The starting design is a helical minibinder of 76 residues that sits against a CDI immunity protein domain-containing protein from Thalassospira, mainly through its third helix. All structures and effects described here come from computational predictions and their comparison, not from measurement.

Target sequence: MYPVEAFFNRLKHEQFMVALGNFSKGLGYNPEDMTCFFPVNTVEYEGGVEQDYKYIEFWEYSSNEEVRLGFDAFMEVLTRAAEKEMNENPDAREKIQSLVLQTRQYLEGV

Starting design: SKERERQLKIILESFPAVVEFINKNKGLGGLEELVKEIRKKHGLSKFSTDEMMEILLRKFKDYKKETDALLGIKLN

Computed backbone of the complex, before any changes:
Amino acid sequence: MYPVEAFFNRLKHEQFMVALGNFSKGLGYNPEDMTCFFPVNTVEYEGGVEQDYKYIEFWEYSSNEEVRLGFDAFMEVLTRAAEKEMNENPDAREKIQSLVLQTRQYLEGV
Amino acid sequence: SKERERQLKIILESFPAVVEFINKNKGLGGLEELVKEIRKKHGLSKFSTDEMMEILLRKFKDYKKETDALLGIKLN
Repeated sequence: MYPVEAFFNRLKHEQFMVALGNFSKGLGYNPEDMTCFFPVNTVEYEGGVEQDYKYIEFWEYSSNEEVRLGFDAFMEVLTRAAEKEMNENPDAREKIQSLVLQTRQYLEGV
Repeated sequence: SKERERQLKIILESFPAVVEFINKNKGLGGLEELVKEIRKKHGLSKFSTDEMMEILLRKFKDYKKETDALLGIKLN
């Protein structure tokens, strides 16, 4: 699904690790002209609680395409990307697994 | 905290410079470097560069969608 699959498919290993580290802390990642937004970090900025902000948003600047994923759908995509990354970079497997779990735990607490 | 609120105001006040940069660049390339410079210049220790990027880009996304609609620019 564009731009969701494109976001992950364009990440080199080191970028994936940065993105995953951010996700585990409730932050998005913004490589080049693509952006993944985590909604809960913006609540304080808006001066209140955004009750309907329980989705992850992918946005591409040039096309202005955007897709919103519920947390379960996001975790399915993230898990698939993480499995590919662990297979290609076995030495990072344990760290990737830990950060995916932390991301799931973060989103479950939202 | 009051200090975090103060720094957030500085971040939001930087938005016009972010808009100008993105429009001149016709893309997001190099924005992270600009944001790092803003963070360093104002000593914004309560925010990481990544936090600043998310704040400013979310605001820019909304701005671009409103601006494109007003100017009659087609969305894909």

Along binder helix 3, Asp50, Glu51 and Glu54 meet the target around Asn22, Leu27 and Gly28. Binder Leu57, Arg58, Phe60 and Lys61 cover an aromatic patch formed by target Phe37, Trp59 and Tyr61. Helix 1 reaches target Glu44 and Tyr45, and the loop after it rests on target Asp33.

## Design 1: K61W and N76M

Binder Lys61 lies against target Phe37 and Trp59 and forms salt bridges with target Glu57 and Glu66, while the binder's terminal Asn76 has no stable contact. Predicted affinity is much lower, so the starting design stays. No reliable pose emerges, but a bulky, neutral tryptophan plausibly suits this acidic site poorly.

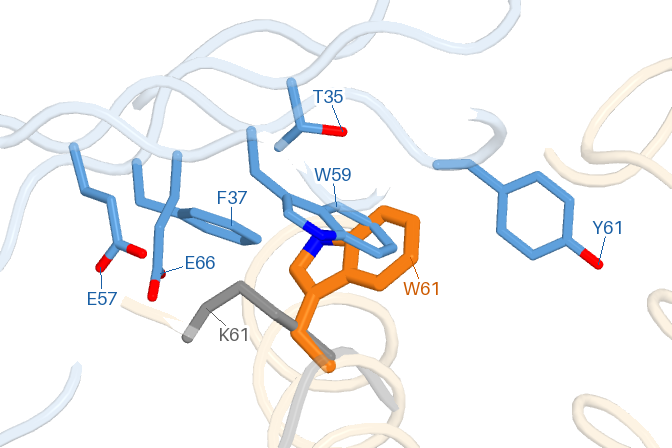
K61W overlaid on the earlier pose, with the old side chain gray, the new one orange and target residues, including Glu57, Trp59 and Glu66, blue. Dashes in these pictures mark polar contacts in a single prediction; the discussion ignores those that don't recur across predictions.

## Design 2: D50N and L57R

In binder helix 3, Asp50 hydrogen-bonds to target Asn22, and Leu57 rests on target Asn30 and Phe37. The pair lowers predicted affinity and is dropped. Binder Arg57 keeps the leucine's partners, while Asn50 trades its hydrogen bond for contact with target Leu27. Either the lost bond or a charge in the leucine's packing site could be responsible.

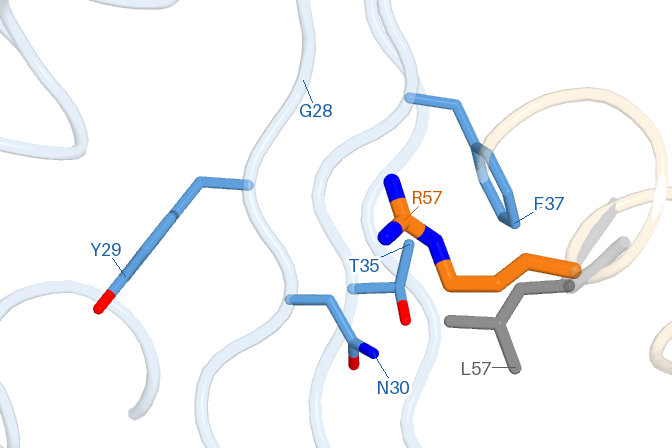
L57R beside target Asn30 and Phe37.

## Design 3: L57Q

Binder Leu57, over target Asn30 and Phe37, now changes alone. Predicted affinity is lower, and leucine stays. The glutamine adds hydrogen bonds to target Asn30 and Thr35, but binder Asp50 and Ile55 lose their contacts. The new bonds probably do not repay the cost of removing an amide from water.

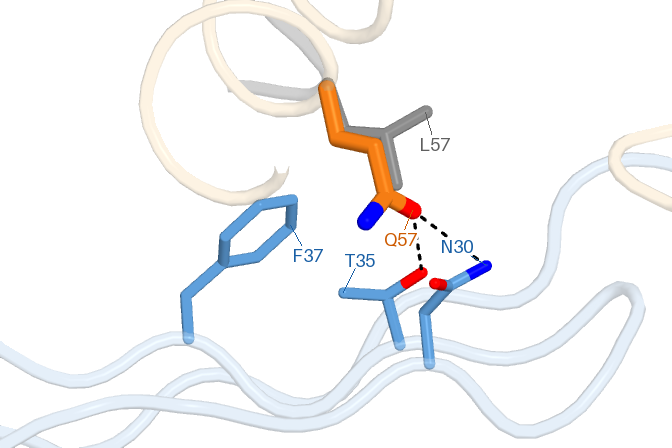
L57Q with target Asn30, Thr35 and Phe37.

## Design 4: L28D, G29P and S48M

These mutations fall in binder loops. Leu28 contacts target Asp33 and Tyr61 and makes a backbone hydrogen bond to the aspartate; binder Gly29 and Ser48 only graze target Asp33 and Leu27, respectively. The design has much lower predicted affinity and is discarded. Without a dependable pose, charge repulsion from target Asp33 and loop distortion by proline remain only possibilities.

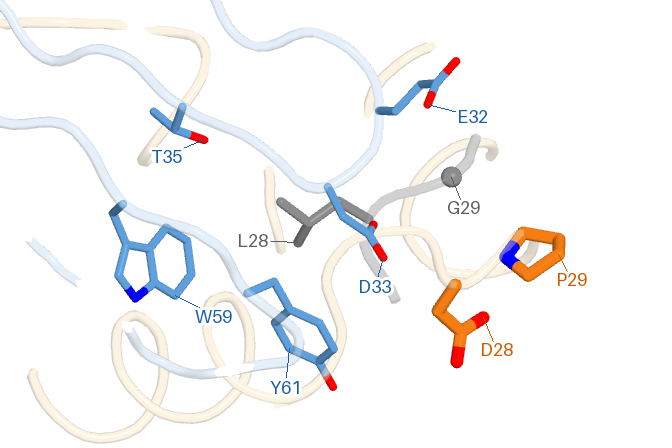
L28D and G29P overlaid on the earlier pose, near target Asp33 and Tyr61.

## Design 5: R4N

Arg4, in binder helix 1, forms a salt bridge with target Glu44. Predicted affinity is about the same with asparagine, which is not adopted. The new residue has no lasting target contact, suggesting that the bridge contributes little.

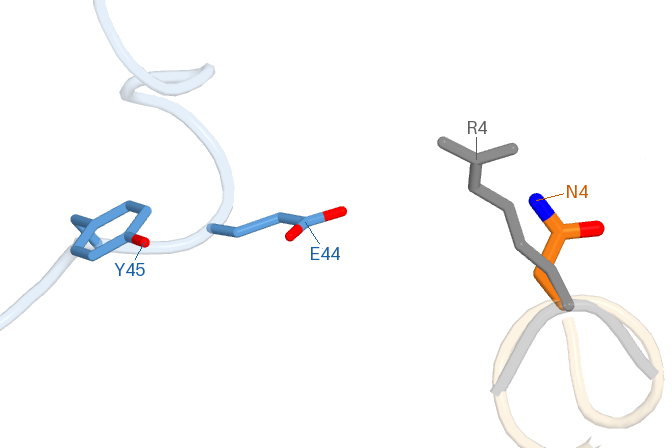
R4N near target Glu44 and Tyr45.

## Design 6: R4D and L75T

This design reverses the charge of binder Arg4, the partner of target Glu44, and replaces binder Leu75, which has no regular contact. Predicted affinity is essentially unchanged, leaving the start as the best design so far. Binder Asp4 does not engage the target, and Thr75 just brushes target Asn64. The salt bridge again appears dispensable.

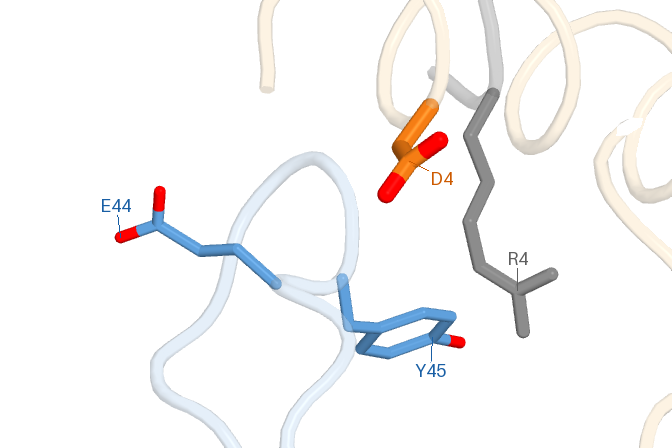
R4D near target Glu44 and Tyr45.

## Design 7: G27F and E54N

Binder loop residue Gly27 lightly contacts target Asp33 and Tyr61. Binder Glu54 lies on target Phe37 and hydrogen-bonds to the backbone of target Gly28 and Phe38. Predicted affinity is higher, and both mutations are carried forward. The phenylalanine packs against target Glu32 and Asp33, while the asparagine contacts target Gly28 and hydrogen-bonds to target Asn41. Added loop packing or removal of a partly buried charge may help, but this design cannot separate them.

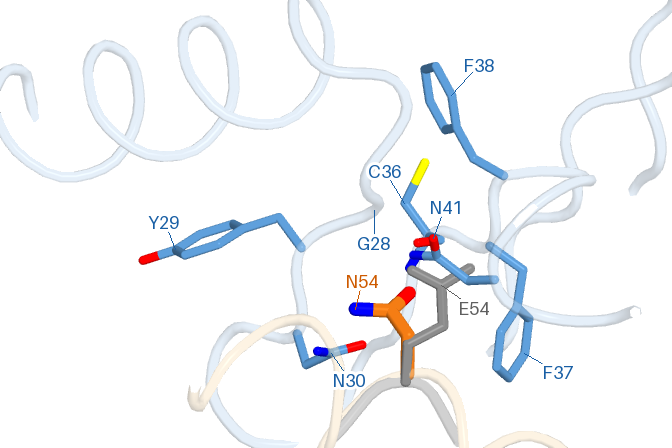
E54N among target Gly28, Phe37, Phe38 and Asn41.

## Design 8: S48A and R58L

In the best design so far, binder Ser48 has no stable contact, while Arg58 lies against target Phe37 and Tyr45 and pairs with target Glu57. Replacing both gives much lower predicted affinity, so neither mutation is kept. The pose is too uncertain to read, though leucine lacks the reach and charge that presumably suit this aromatic and acidic site.

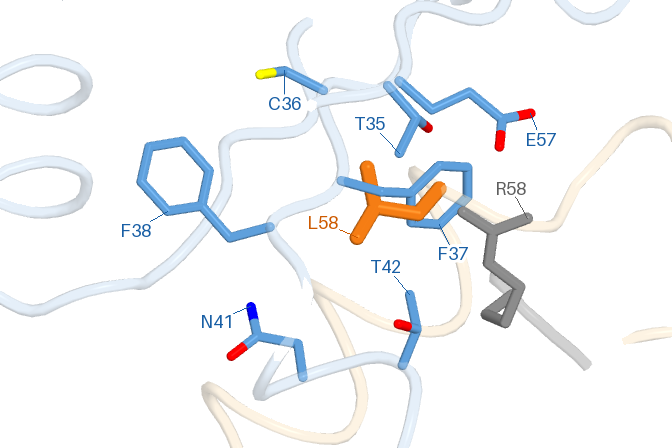
R58L overlaid on the earlier pose, near target Phe37 and Glu57.

## Design 9: N54Q

Binder Asn54, which contacts target Gly28 and Asn41, grows by one methylene group. Predicted affinity is higher, making this the best design so far. The glutamine hydrogen-bonds to target Asn30 and the backbone of target Gly28, Cys36 and Phe38, and adds packing against target Leu27 and Phe37. Its extra length seems to let it fill a site that asparagine only partly reaches.

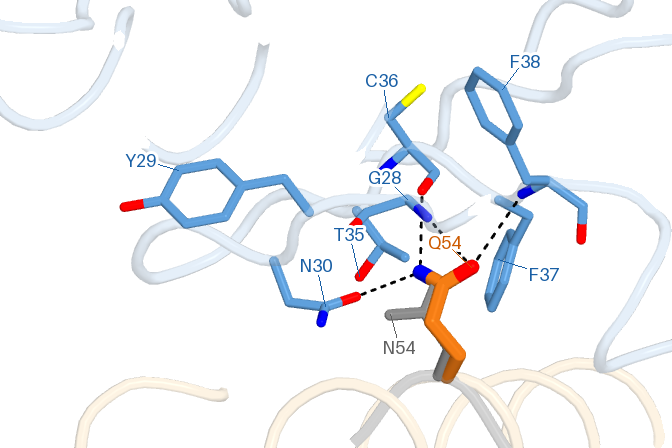
N54Q with target Gly28, Asn30, Cys36 and Phe38.

## Design 10: I22V, F27G and Q54Y

Binder Ile22 in helix 1 touches target Tyr61, binder Phe27 covers target Asp33, and binder Gln54 holds the hydrogen bonds just described. Together the mutations give much lower predicted affinity and are dropped. The valine keeps its partner, but the glycine makes only faint contact. The tyrosine bonds to the backbone of target Gly28 and Tyr29, giving up the glutamine's other bonds. Lost loop packing and an awkwardly large ring may both contribute.

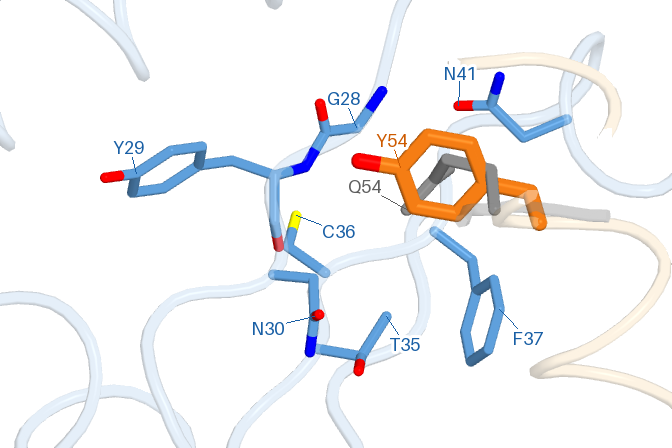
Q54Y among target Gly28, Tyr29, Thr35 and Phe37.

## Design 11: L57A and K61Y

Binder Leu57 contacts target Asn30, Thr35 and Phe37, and binder Lys61 bridges target Glu57 and Glu66. Predicted affinity comes out lower, so both original residues stay. The alanine reaches only target Phe37, while the tyrosine lies on the aromatic patch and hydrogen-bonds to both glutamates. Reduced packing, the loss of charge pairing, or both are likely causes.

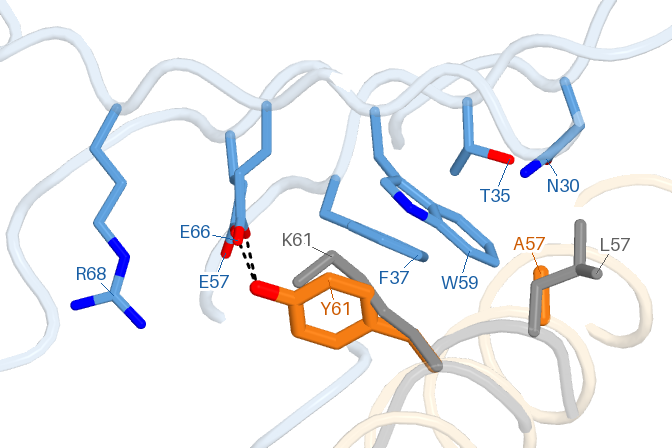
K61Y and L57A with target Asn30, Phe37, Glu57 and Glu66.

## Design 12: S48V, D50K and L57Y

Binder Ser48 grazes target Leu27, binder Asp50 bonds to target Asn22, and binder Leu57 sits on target Asn30, Thr35 and Phe37. Predicted affinity is much lower, and the design is set aside. The binder adopts a different pose, with its Lys50 pairing with target Glu57 and Glu66 and its Tyr57 moving to target Asp33, Tyr61 and Ser62. This suggests that the original arrangement cannot accommodate the combination.

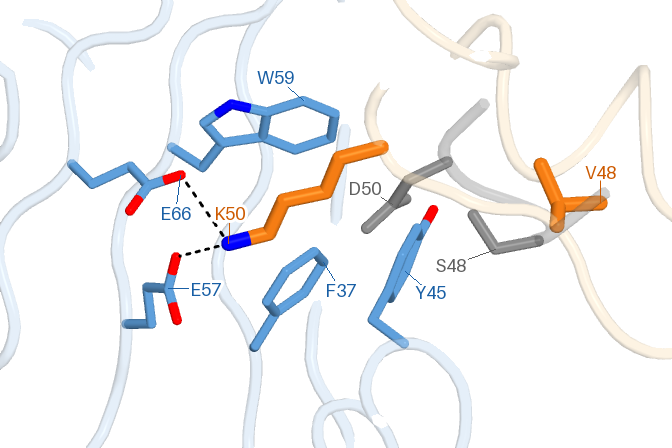
D50K and S48V with the old binder overlaid on the new pose, near target Tyr45, Glu57 and Glu66.

## Design 13: R4H, L8R and Q54M

In binder helix 1, Arg4 pairs with target Glu44, which binder Leu8 scarcely reaches. Binder Gln54 bonds to target Asn30 and nearby backbone. With these three mutations predicted affinity is higher, and all are carried forward. The histidine loses the salt bridge, but the new arginine hydrogen-bonds to the backbone of target Glu44. The methionine settles against target Leu27, Gly28, Tyr29, Asn30 and Thr35. Flexible nonpolar packing may substitute for the glutamine's bonds, although no single mutation can be credited.

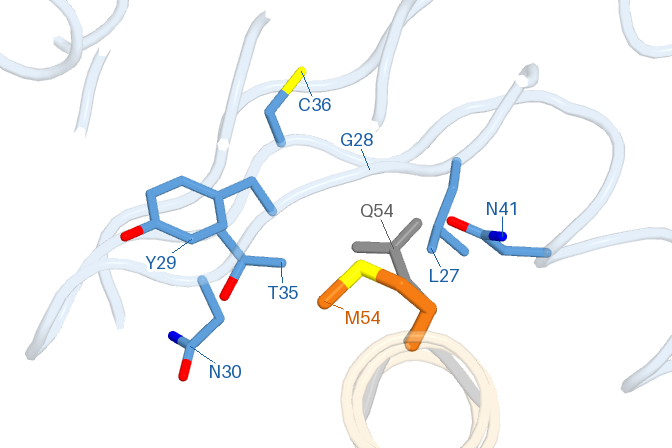
Q54M against target Leu27, Gly28, Tyr29, Asn30 and Thr35.

## Design 14: K26I and D68N

Binder Lys26, in the loop, and Asp68, in helix 3, only skim target Tyr61 and Asn64, respectively. Predicted affinity is much lower, and neither mutation is retained. The new residues make little or no contact, so their own interactions do not explain the drop. Binder Leu28 does lose its backbone hydrogen bond to target Asp33, which may signal a disturbed loop.

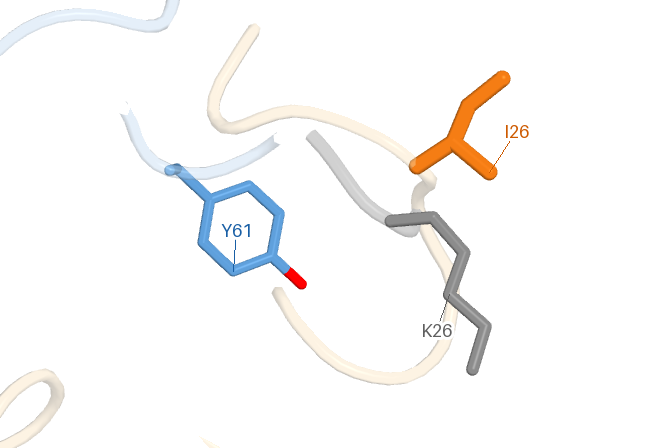
K26I near target Tyr61.

## Design 15: D62G

Asp62, in binder helix 3, sits close to the like-charged target Glu46. Predicted affinity hardly moves, and aspartate stays. The glycine makes only marginal contact with target Tyr45. Either the repulsion is weak, or its relief is offset by glycine's poor helix propensity.

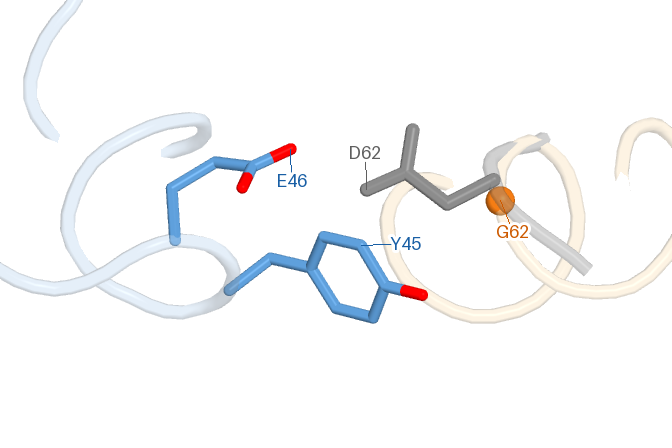
D62G near target Tyr45 and Glu46.

## Design 16: M54N and K64Y

Binder Met54 lines the target loop from Leu27 to Asn30, and binder Lys64 rests on target Tyr61. The result is much lower predicted affinity, and the pair is discarded. Although the tyrosine adds contacts with target Trp59 and Asn64, the asparagine hardly reaches target Gly28 and Phe37. An underfilled site at position 54 would agree with design 9, but K64Y may share responsibility.

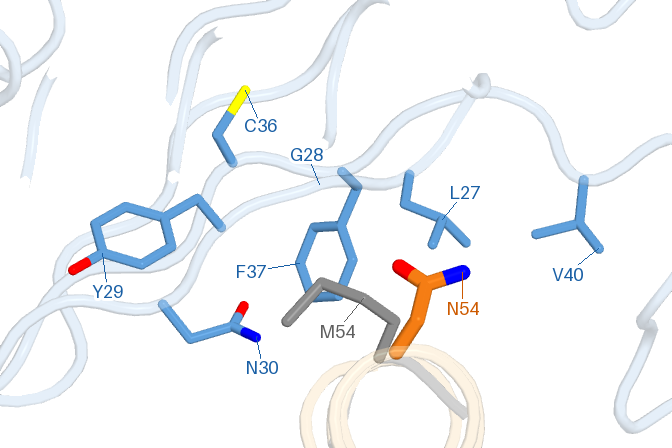
M54N with target Leu27, Gly28, Asn30 and Phe37.

## Design 17: F27L

Phe27 in the binder loop lies against target Asp33. Leucine gives lower predicted affinity and is not kept. It makes only glancing contact with target Asp33 and Tyr61, so the ring's broad face appears to matter more than hydrophobicity alone.

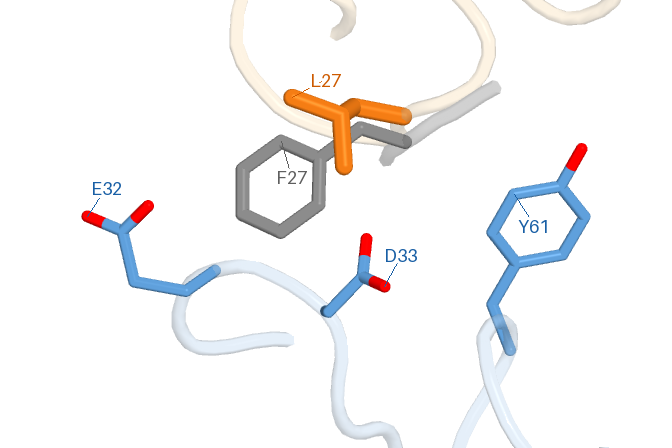
F27L near target Glu32, Asp33 and Tyr61.

## Design 18: E51A

Glu51, in binder helix 3, leans on target Leu27. Predicted affinity is much lower with alanine, so glutamate stays. The short side chain nearly loses that contact, binder Arg58 switches its salt bridge from target Glu57 to Glu46, and binder Lys61 leaves target Phe37. The glutamate may therefore help position the helix as well as supplying local packing.

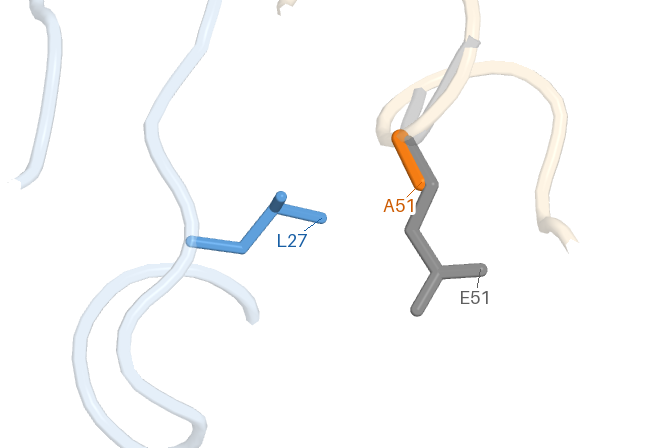
E51A beside target Leu27.

## Design 19: F27G

Binder Phe27, on target Asp33, reverts to the starting glycine with no other mutation. Predicted affinity is lower, and phenylalanine is retained. The glycine only brushes target Asp33 and Tyr61 while other contacts hold, supporting a direct contribution from the ring.

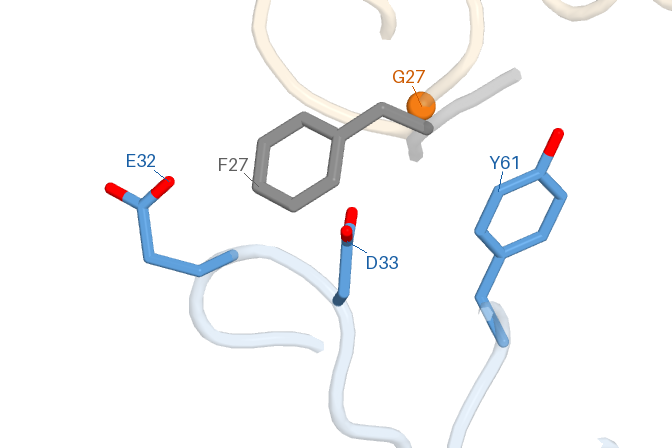
F27G near target Glu32, Asp33 and Tyr61.

## The final design and what the target favors

The best design overall is design 13, which differs from the start by R4H, L8R, G27F and E54M. Its predicted affinity is much higher than that of the starting design, and its interface is modelled with confidence.

Final sequence: SKEHERQRKIILESFPAVVEFINKNKFLGGLEELVKEIRKKHGLSKFSTDEMMMILLRKFKDYKKETDALLGIKLN

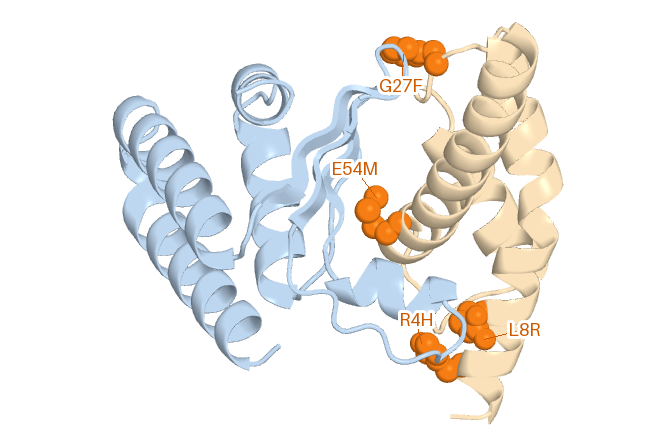
The final complex, with the target pale blue, the binder pale orange and side chains that differ from the start as orange spheres.

The predictions favor an interface carried by binder helix 3. Position 54 does best with a long, flexible, uncharged side chain against the target loop from Leu27 to Asn30: glutamine outperforms asparagine, and methionine appears in the best design. Binder Glu51 is strongly preferred to alanine beside target Leu27, and binder Leu57 to glutamine over target Phe37. Binder Arg58 and Lys61 appear to suit the target by laying long side chains across its aromatic residues and pairing with its glutamates, although both are changed only alongside other mutations.

In the binder loop, the predictions favor an aromatic ring at position 27 and an intact backbone hydrogen bond from Leu28 to target Asp33. Binder positions 4 and 62 tolerate the substitutions tried. The predictions argue against smaller side chains at binder positions 27, 51 and 54, a polar residue at 57 and, less certainly, loss of positive charge at 58 or 61.